# Side-chain replacements in an antibody against a bacterial cytoskeletal protein

The target was a polymer-forming cytoskeletal protein from Bacteroidota. Its site lay mainly across β-strands and adjoining loops, where acidic and basic side chains mingled with threonines and small hydrophobic patches.

Target sequence: MFNKQTPDNNQMKVQQTNSSTPNSNAVNIIGQGTSIQGEIVCDGDIRIDGMVKGTVTSKAKIVIGVTGSVDGDIICDNADISGKIFGTVEVDELLFLKSSAYIEGNITTGKFVVETGAKFNGSCRMGVKEIKPGEKRDTQQELRKEAV

Starting antibody Fv: VH: DVQLQESGPSLVKPSQTLSLTCSVTGDSKLLRSWSWIRKFPGNRLEYMGFVLRNGNAYYNPSLKSRISITRDTSKNQYYLDLNSVTTEDTATYYCANLPRGYWGQGTLVTVSA VL: DIVLTQSPATLSVTPGNSVSLSCRASQSVGRNLHWYQQKSHESPRLLIKYAEILESGIPSRFSGSGSGTDFTLSINSVETEDFGMYFCQQPYNILTTFGGGTKLEIK

In silico complex, binder last:
Amino acid sequence: MFNKQTPDNNQMKVQQTNSSTPNSNAVNIIGQGTSIQGEIVCDGDIRIDGMVKGTVTSKAKIVIGVTGSVDGDIICDNADISGKIFGTVEVDELLFLKSSAYIEGNITTGKFVVETGAKFNGSCRMGVKEIKPGEKRDTQQELRKEAV
Amino acid sequence: DVQLQESGPSLVKPSQTLSLTCSVTGDSKLLRSWSWIRKFPGNRLEYMGFVLRNGNAYYNPSLKSRISITRDTSKNQYYLDLNSVTTEDTATYYCANLPRGYWGQGTLVTVSA
Amino acid sequence: DIVLTQSPATLSVTPGNSVSLSCRASQSVGRNLHWYQQKSHESPRLLIKYAEILESGIPSRFSGSGSGTDFTLSINSVETEDFGMYFCQQPYNILTTFGGGTKLEIK
């Protein structure tokens, strides 16, 4: 009698074998034909093939597809741009402009890669090493070297 | 949910260094650039420069020989140093994150002998 | 430097009337122009980004238009809380600049 030494933990609330679906693989997608006015804030990657008027912020990567358009700000770690941005682009690491990309505005990025055919009208500031007490205000010279 | 607060002296003598601190509280993890702007008597605004989260800075060329903008990310604080001040540096000083439109309350600094 | 010229310098209006404020850039900035309001003893308040995008929490009586070099901020049916200074800003260049301001005051 009572071979129930295995507790039926079946109703243990969230207690389960964690075949964790990697949340890091989740991708947010704003499809063509979607229009958003406001702010998008996400932790993961986001692809925009529609239109956004406002700010798009990600802790990870933003991808603007060829049909994608942002009227406002892009803020992220890395960005791949094939569509259009009218505004400010703040990218911590790598901003990559594909051949169909168009940006009009101010770019601040760590690294900046531009394919033939991409268009950019505005200003760009590329990051350099962190400023330390012993490092003078040479940042603008180094940024110019990297931009060339 | 993000708050910026400038702090520092309200009176500085000519030829001294003006030093201000911007303290940031709230959920600022996604904010990546921090600017200093000043407003002169007569309501003229002048952009002074910015510092990025990674420590890189840009300065208005009109101030380049006198200005330093730095940060301490562990304290979430951003600093303005303006050397060799004159009475023409009398202004209200603001720190800001411009992309999100967050501004501090401003601090009036008077440069007077 | 990109110079932003605001006109008029002062604009007197009776509450309930509508007004338009002008900002002209010395060179094209595309749509890269922002509008701020600053009341006495307050910080600048962002109203409009990129010529026409109304910020969250800003009343719909505010609107913006323009591109290139000529920009307009419109206030439909001015309210008493709208009096104060209005500035335009261009974030197009790495050296951000501001206009000289328009003072909106009661007539």

All structures and outcomes came from computing and evaluating models of the interface, not from measurement. Each trial modified the best design so far, called the template. Antibody residues are labelled heavy-chain or light-chain and numbered sequentially along each chain, without a standard antibody scheme.

## Trial 1: heavy-chain N56D + light-chain N32E + N93S

Heavy-chain N56D with light-chain N32E + N93S was predicted to bind worse than the starting design and was discarded. Heavy-chain N56, in CDR-H2, had rested against target G127 and V128. Light-chain N32 had grazed target G87, E104 and G105, and light-chain N93 target N106 and S123. The variant could not be placed reliably, so repulsion between the new glutamate and target E104 was only a possible cause.

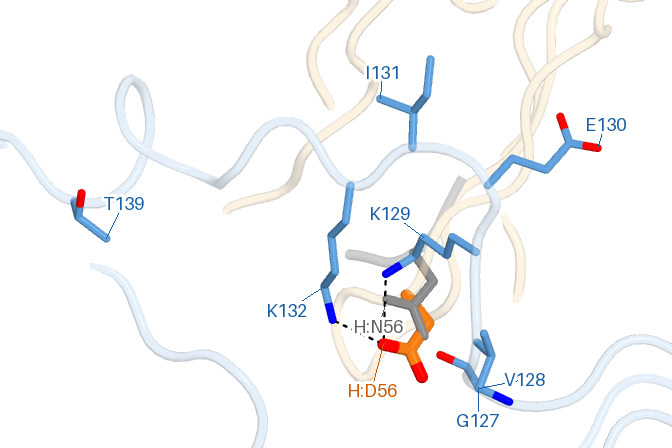
Heavy-chain N56D near target G127, V128 and K129, with the old side chain gray, the new one orange and target residues blue. Only one of the repeated predictions is pictured each time, with dashes for its possible hydrogen bonds; some don't hold up in repeat predictions, and the text doesn't count them.

## Trial 2: heavy-chain R32W

Heavy-chain R32W, in CDR-H1, was expected to reduce affinity, and the template stayed. The arginine had formed salt bridges with target D77 and D92, hydrogen-bonded to the C76 backbone and packed against I75. Tryptophan gave no dependable model, but a neutral ring presumably could not replace a positive charge among these carboxylates.

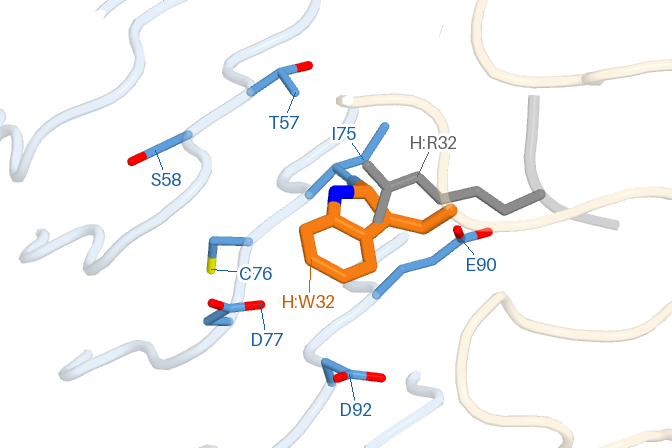
Heavy-chain R32W with target I75, C76, D77 and D92.

## Trial 3: heavy-chain G55Q + light-chain Y92Q

Heavy-chain G55Q + light-chain Y92Q was inferior by the score and was dropped. The CDR-H2 glycine had only brushed target E130, whereas the CDR-L3 tyrosine had lain against target G105 and G122. Glycines leave backbone exposed for a flat ring to cover, so losing the ring may have mattered. The new geometry was uncertain, however, and neither replacement was tested alone.

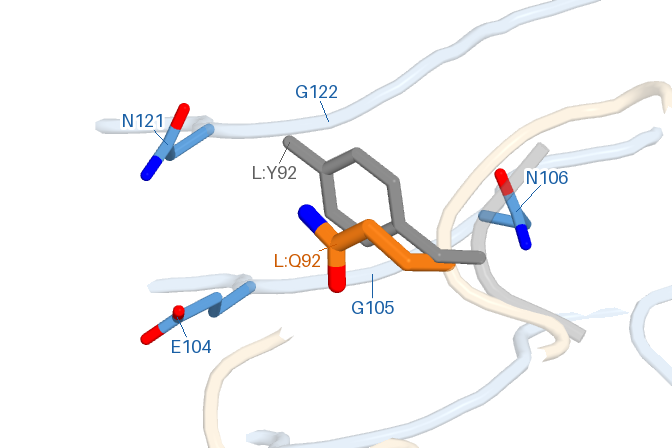
Light-chain Y92Q with target G105, N106 and G122.

## Trial 4: heavy-chain L30R + light-chain V29I + I94G

Predicted binding worsened with heavy-chain L30R and light-chain V29I + I94G, leaving the template unchanged. Heavy-chain L30 had packed against target T57 and K59, while light-chain V29 had scarcely reached target E104. Light-chain I94 had leaned on target S123 and R125, its backbone hydrogen-bonding to S123. No trustworthy pose emerged; arginine near a lysine and a loop loosened by glycine were both plausible liabilities.

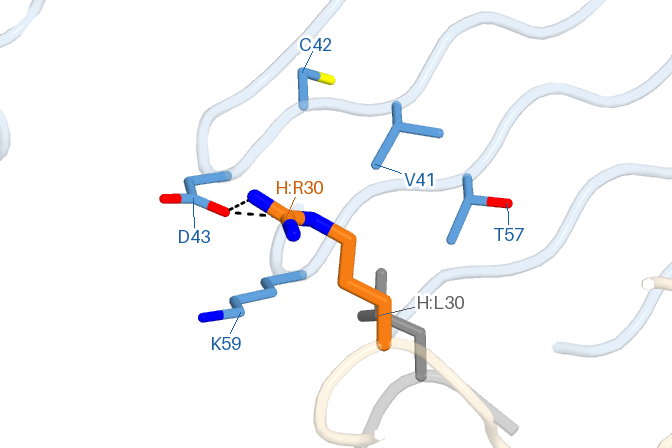
Heavy-chain L30R with target D43, T57 and K59.

## Trial 5: heavy-chain Y58S

Heavy-chain Y58S was predicted to bind better and became the template. Both tyrosine and serine at this CDR-H2 position packed against target R125. The ring was evidently dispensable here, but the contacts did not explain the gain.

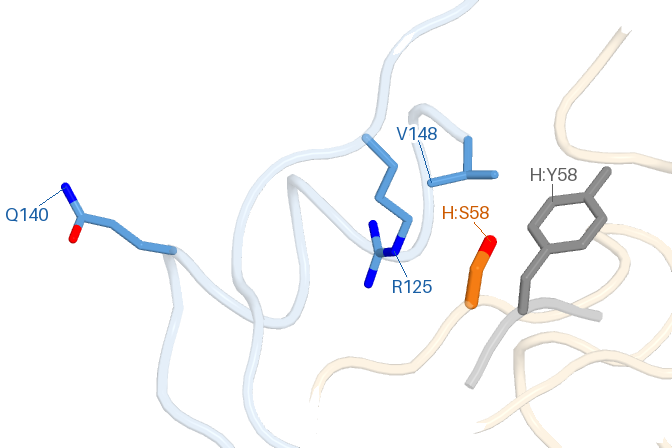
Heavy-chain Y58S with target R125, Q140 and V148.

## Trial 6: light-chain N93D

Light-chain N93D left predicted affinity about the same and was not adopted. Like asparagine, aspartate only skimmed target N106 and S123, suggesting that this CDR-L3 side chain was too lightly engaged for its charge to matter. Elsewhere, light-chain E55 came near the similarly charged target E39, without an evident net penalty.

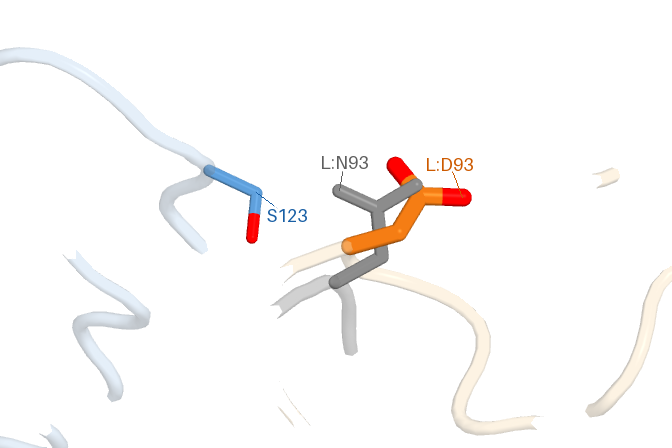
Light-chain N93D beside target S123.

## Trial 7: heavy-chain P99L

Heavy-chain P99L, in CDR-H3, was expected to enhance affinity and was carried forward. Proline had packed against target I75 alone. Leucine kept that contact and reached target T88 and E90 as the pose shifted. Its longer, branched side chain probably covered more of the nonpolar atoms on these strands, although freeing the backbone from proline's ring could also have helped.

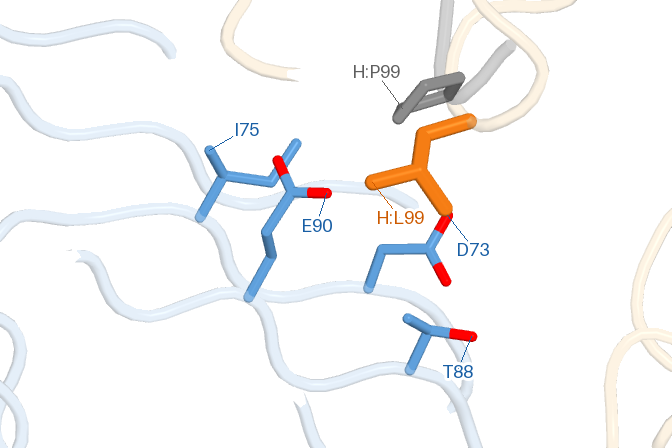
Heavy-chain P99L with target I75, T88 and E90.

## Trial 8: heavy-chain N56D + L99Y + light-chain Y50F

Heavy-chain N56D + L99Y with light-chain Y50F was far inferior by the score and was rejected. In the template, heavy-chain N56 met target K129, and heavy-chain L99 covered target I75, T88 and E90. Light-chain Y50, in CDR-L2, lay against target G72, D73 and G87 and hydrogen-bonded to D73 and T88.

Phenylalanine lacked the hydroxyl for those bonds, and tyrosine may have been too bulky for the leucine's place. Without a reliable structure or separate variants, the loss could not be apportioned.

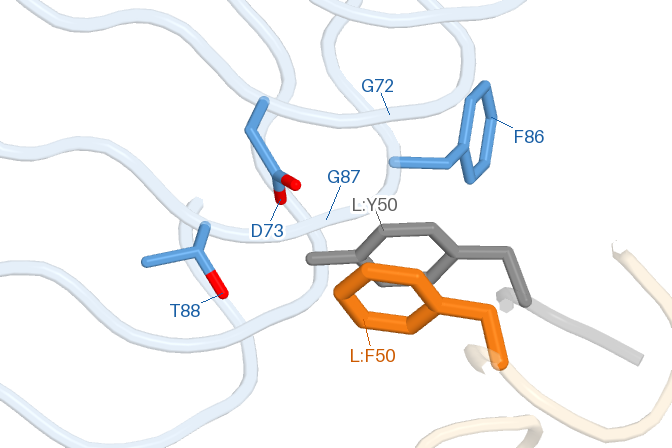
Light-chain Y50F with target G72, D73, G87 and T88.

## Trial 9: heavy-chain S33Y

Heavy-chain S33Y was predicted to bind far worse, so serine remained. This small CDR-H1 residue had hydrogen-bonded to target E90. The variant's placement was unresolved, but tyrosine carries its hydroxyl much farther from the backbone, and probably both forfeited the bond and crowded the interface.

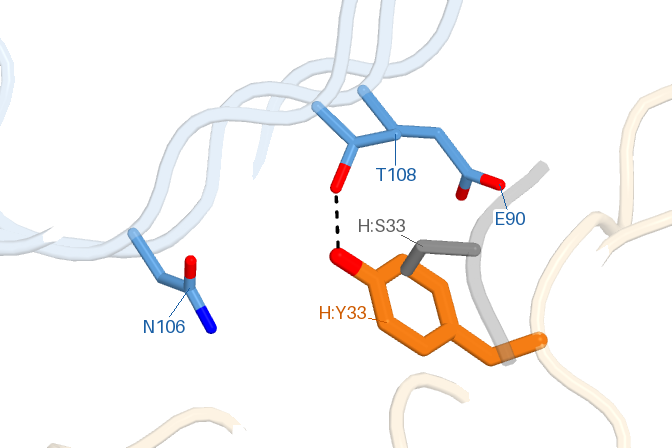
Heavy-chain S33Y with target E90, N106 and T108.

## Trial 10: heavy-chain L30E + light-chain I94A

Heavy-chain L30E + light-chain I94A was roughly equivalent by the score, and the template was retained. Glutamate exchanged leucine's packing against target T57 and K59 for glancing contact with V41, T57 and I75. Alanine kept the backbone hydrogen bond to target S123 but lost the packing against S123 and R125.

The pose shifted, and the heavy-chain A57 backbone lost its bond to target R125. Heavy-chain Y47 bonded to that arginine instead, heavy-chain F50 met target T108, and heavy-chain N54 bonded to the target D92 backbone. These gains may have offset the losses.

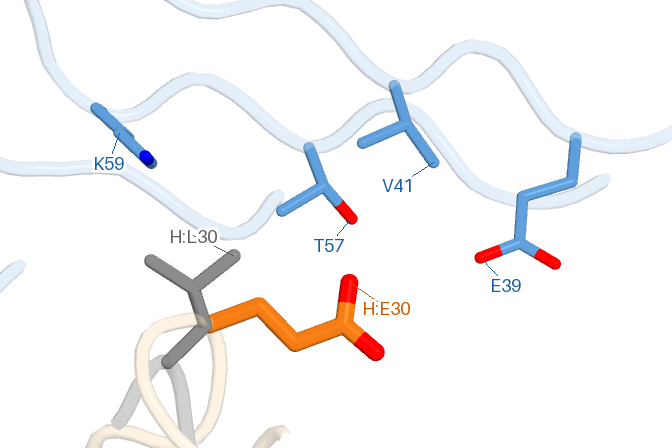
Heavy-chain L30E with target V41, T57 and K59.

## Trial 11: light-chain I94V

Light-chain I94V made no appreciable difference to expected affinity and was not kept. Valine preserved both the backbone hydrogen bond to target S123 and the packing against S123 and R125. Isoleucine's extra carbon apparently added little.

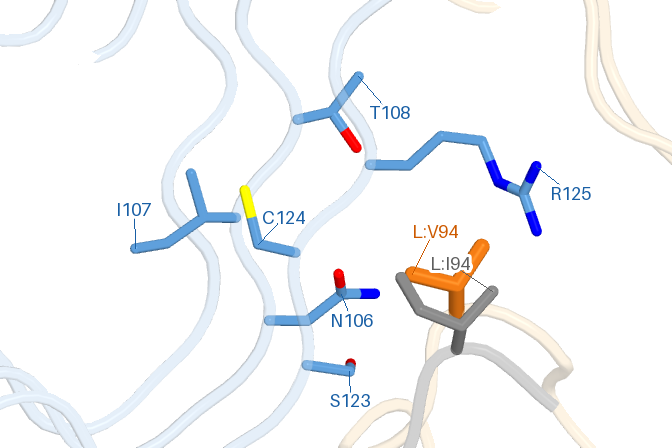
Light-chain I94V with target S123, C124 and R125.

## Trial 12: heavy-chain R32Y + L99Y

Heavy-chain R32Y + L99Y was expected to reduce affinity greatly and was set aside. The arginine had paired with target D77 and D92 and bonded to the S58 and C76 backbones, while the leucine had covered target I75, T88 and E90. No credible arrangement was found for the variant. Loss of the positive charge probably contributed, as with heavy-chain R32W. Heavy-chain L99Y again accompanied a large decline, though its own effect was not isolated.

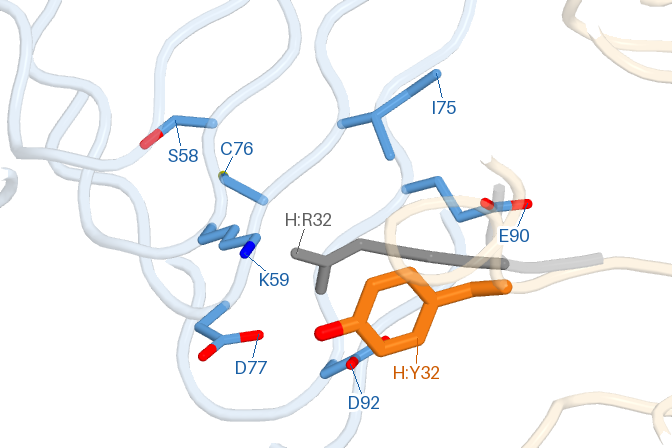
Heavy-chain R32Y, with the variant laid onto the template's pose, near target S58, C76, D77 and D92.

## Trial 13: heavy-chain L30P

Heavy-chain L30P was predicted to bind worse and did not displace the template. Proline still packed against target T57 and K59, and heavy-chain K29 gained contact with target K59. The contacts therefore offered no explanation, although proline may have constrained CDR-H1 unfavorably.

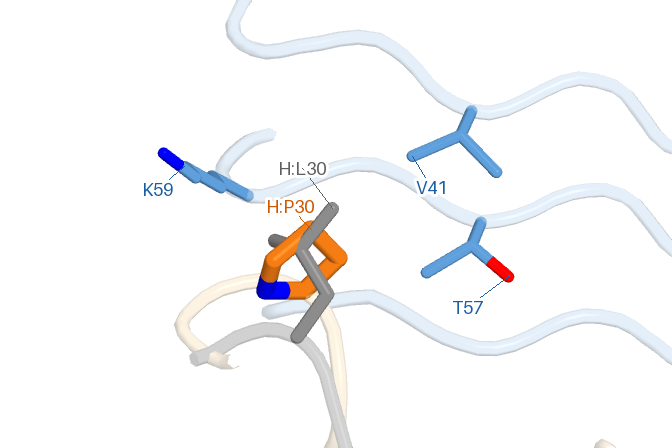
Heavy-chain L30P with target V41, T57 and K59.

## Trial 14: heavy-chain L30Y + S58F + light-chain G30S

Heavy-chain L30Y + S58F with light-chain G30S was superior by the score, and all three entered the template. Tyrosine retained leucine's contacts with target T57 and K59, extended to V41 and hydrogen-bonded to D43. Phenylalanine lay against target R125, as serine had. In CDR-L1, the new serine packed against target E104, which glycine had hardly reached. A ring tipped with a hydroxyl seemed well suited to the mixed patch around target D43, but the gain belonged to the combination.

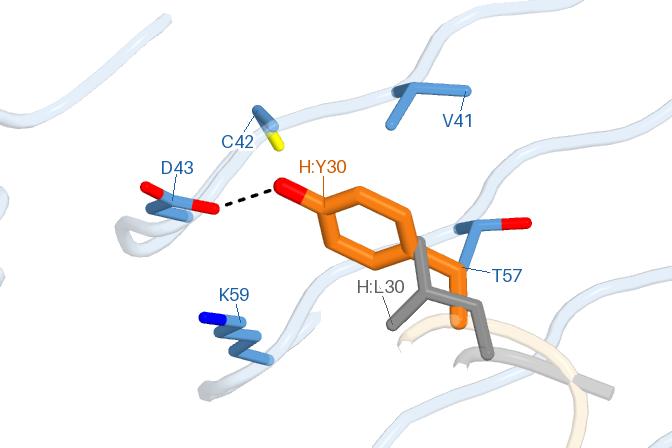
Heavy-chain L30Y with target V41, D43, T57 and K59.

## Trial 15: heavy-chain Y59V + light-chain P91N

Heavy-chain Y59V + light-chain P91N was predicted to bind far better and was adopted. In CDR-H2, tyrosine had only grazed target E130 and I131, and valine made no persistent contact. In CDR-L3, proline had lightly touched target T88 and N106, whereas asparagine hydrogen-bonded to T88 and, through its backbone, to N106. Light-chain N32 also settled against target G87 and bonded to its backbone. This polar network was a plausible source of the gain, although a contribution from valine could not be excluded.

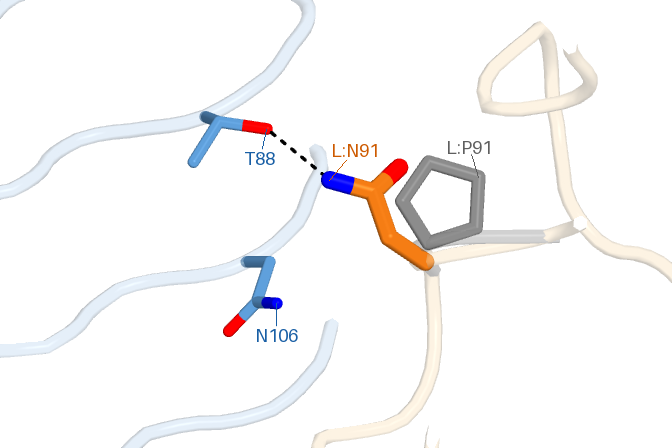
Light-chain P91N, with the old binder laid onto the new pose, beside target T88 and N106.

## The resulting design and the target's preferences

The best design came from trial 15 and, with a confidently modelled interface, was predicted to bind far better than the start. It differed by heavy-chain L30Y + Y58F + Y59V + P99L and light-chain G30S + P91N.

Final sequence: VH: DVQLQESGPSLVKPSQTLSLTCSVTGDSKYLRSWSWIRKFPGNRLEYMGFVLRNGNAFVNPSLKSRISITRDTSKNQYYLDLNSVTTEDTATYYCANLLRGYWGQGTLVTVSA VL: DIVLTQSPATLSVTPGNSVSLSCRASQSVSRNLHWYQQKSHESPRLLIKYAEILESGIPSRFSGSGSGTDFTLSINSVETEDFGMYFCQQNYNILTTFGGGTKLEIK

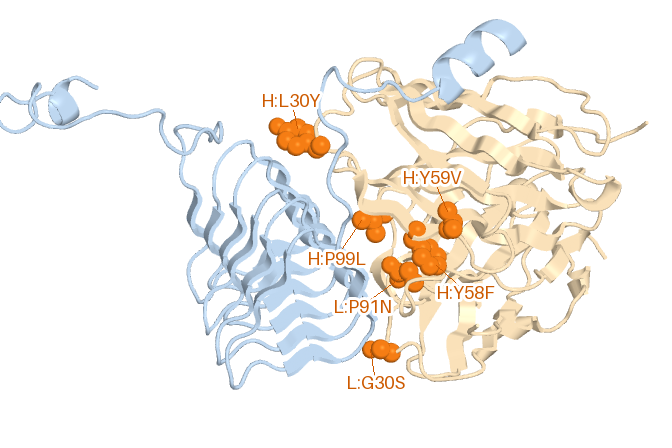
The final complex, with the target pale blue, the binder pale orange and side chains that differ from the start as orange spheres.

On the heavy chain, the predictions favored arginine at 32 facing target D77 and D92, a small hydrogen-bonding residue at 33 beside target E90, and leucine at 99 over target I75, T88 and E90. Each preference had support from a single replacement.

Evidence from combinations favored tyrosine at heavy-chain 30 reaching target D43, asparagine at light-chain 91 bonding to target T88, and retention of light-chain Y50 and Y92 over the target's glycines. Heavy-chain 58 accommodated serine or phenylalanine, and light-chain 94 tolerated smaller aliphatic residues with its backbone bond intact. Other modelled contacts, including those between the heavy-chain framework and the helix around target R144, went untested.

The predictions disfavored aromatic residues at heavy-chain 32 and 33 and proline at heavy-chain 30. Less certainly, they argued against tyrosine at heavy-chain 99, aspartate at heavy-chain 56 and removal of the light-chain Y50 hydroxyl. Overall, they favored preserving the partners of the target's carboxylates while extending packing and hydrogen bonding around them.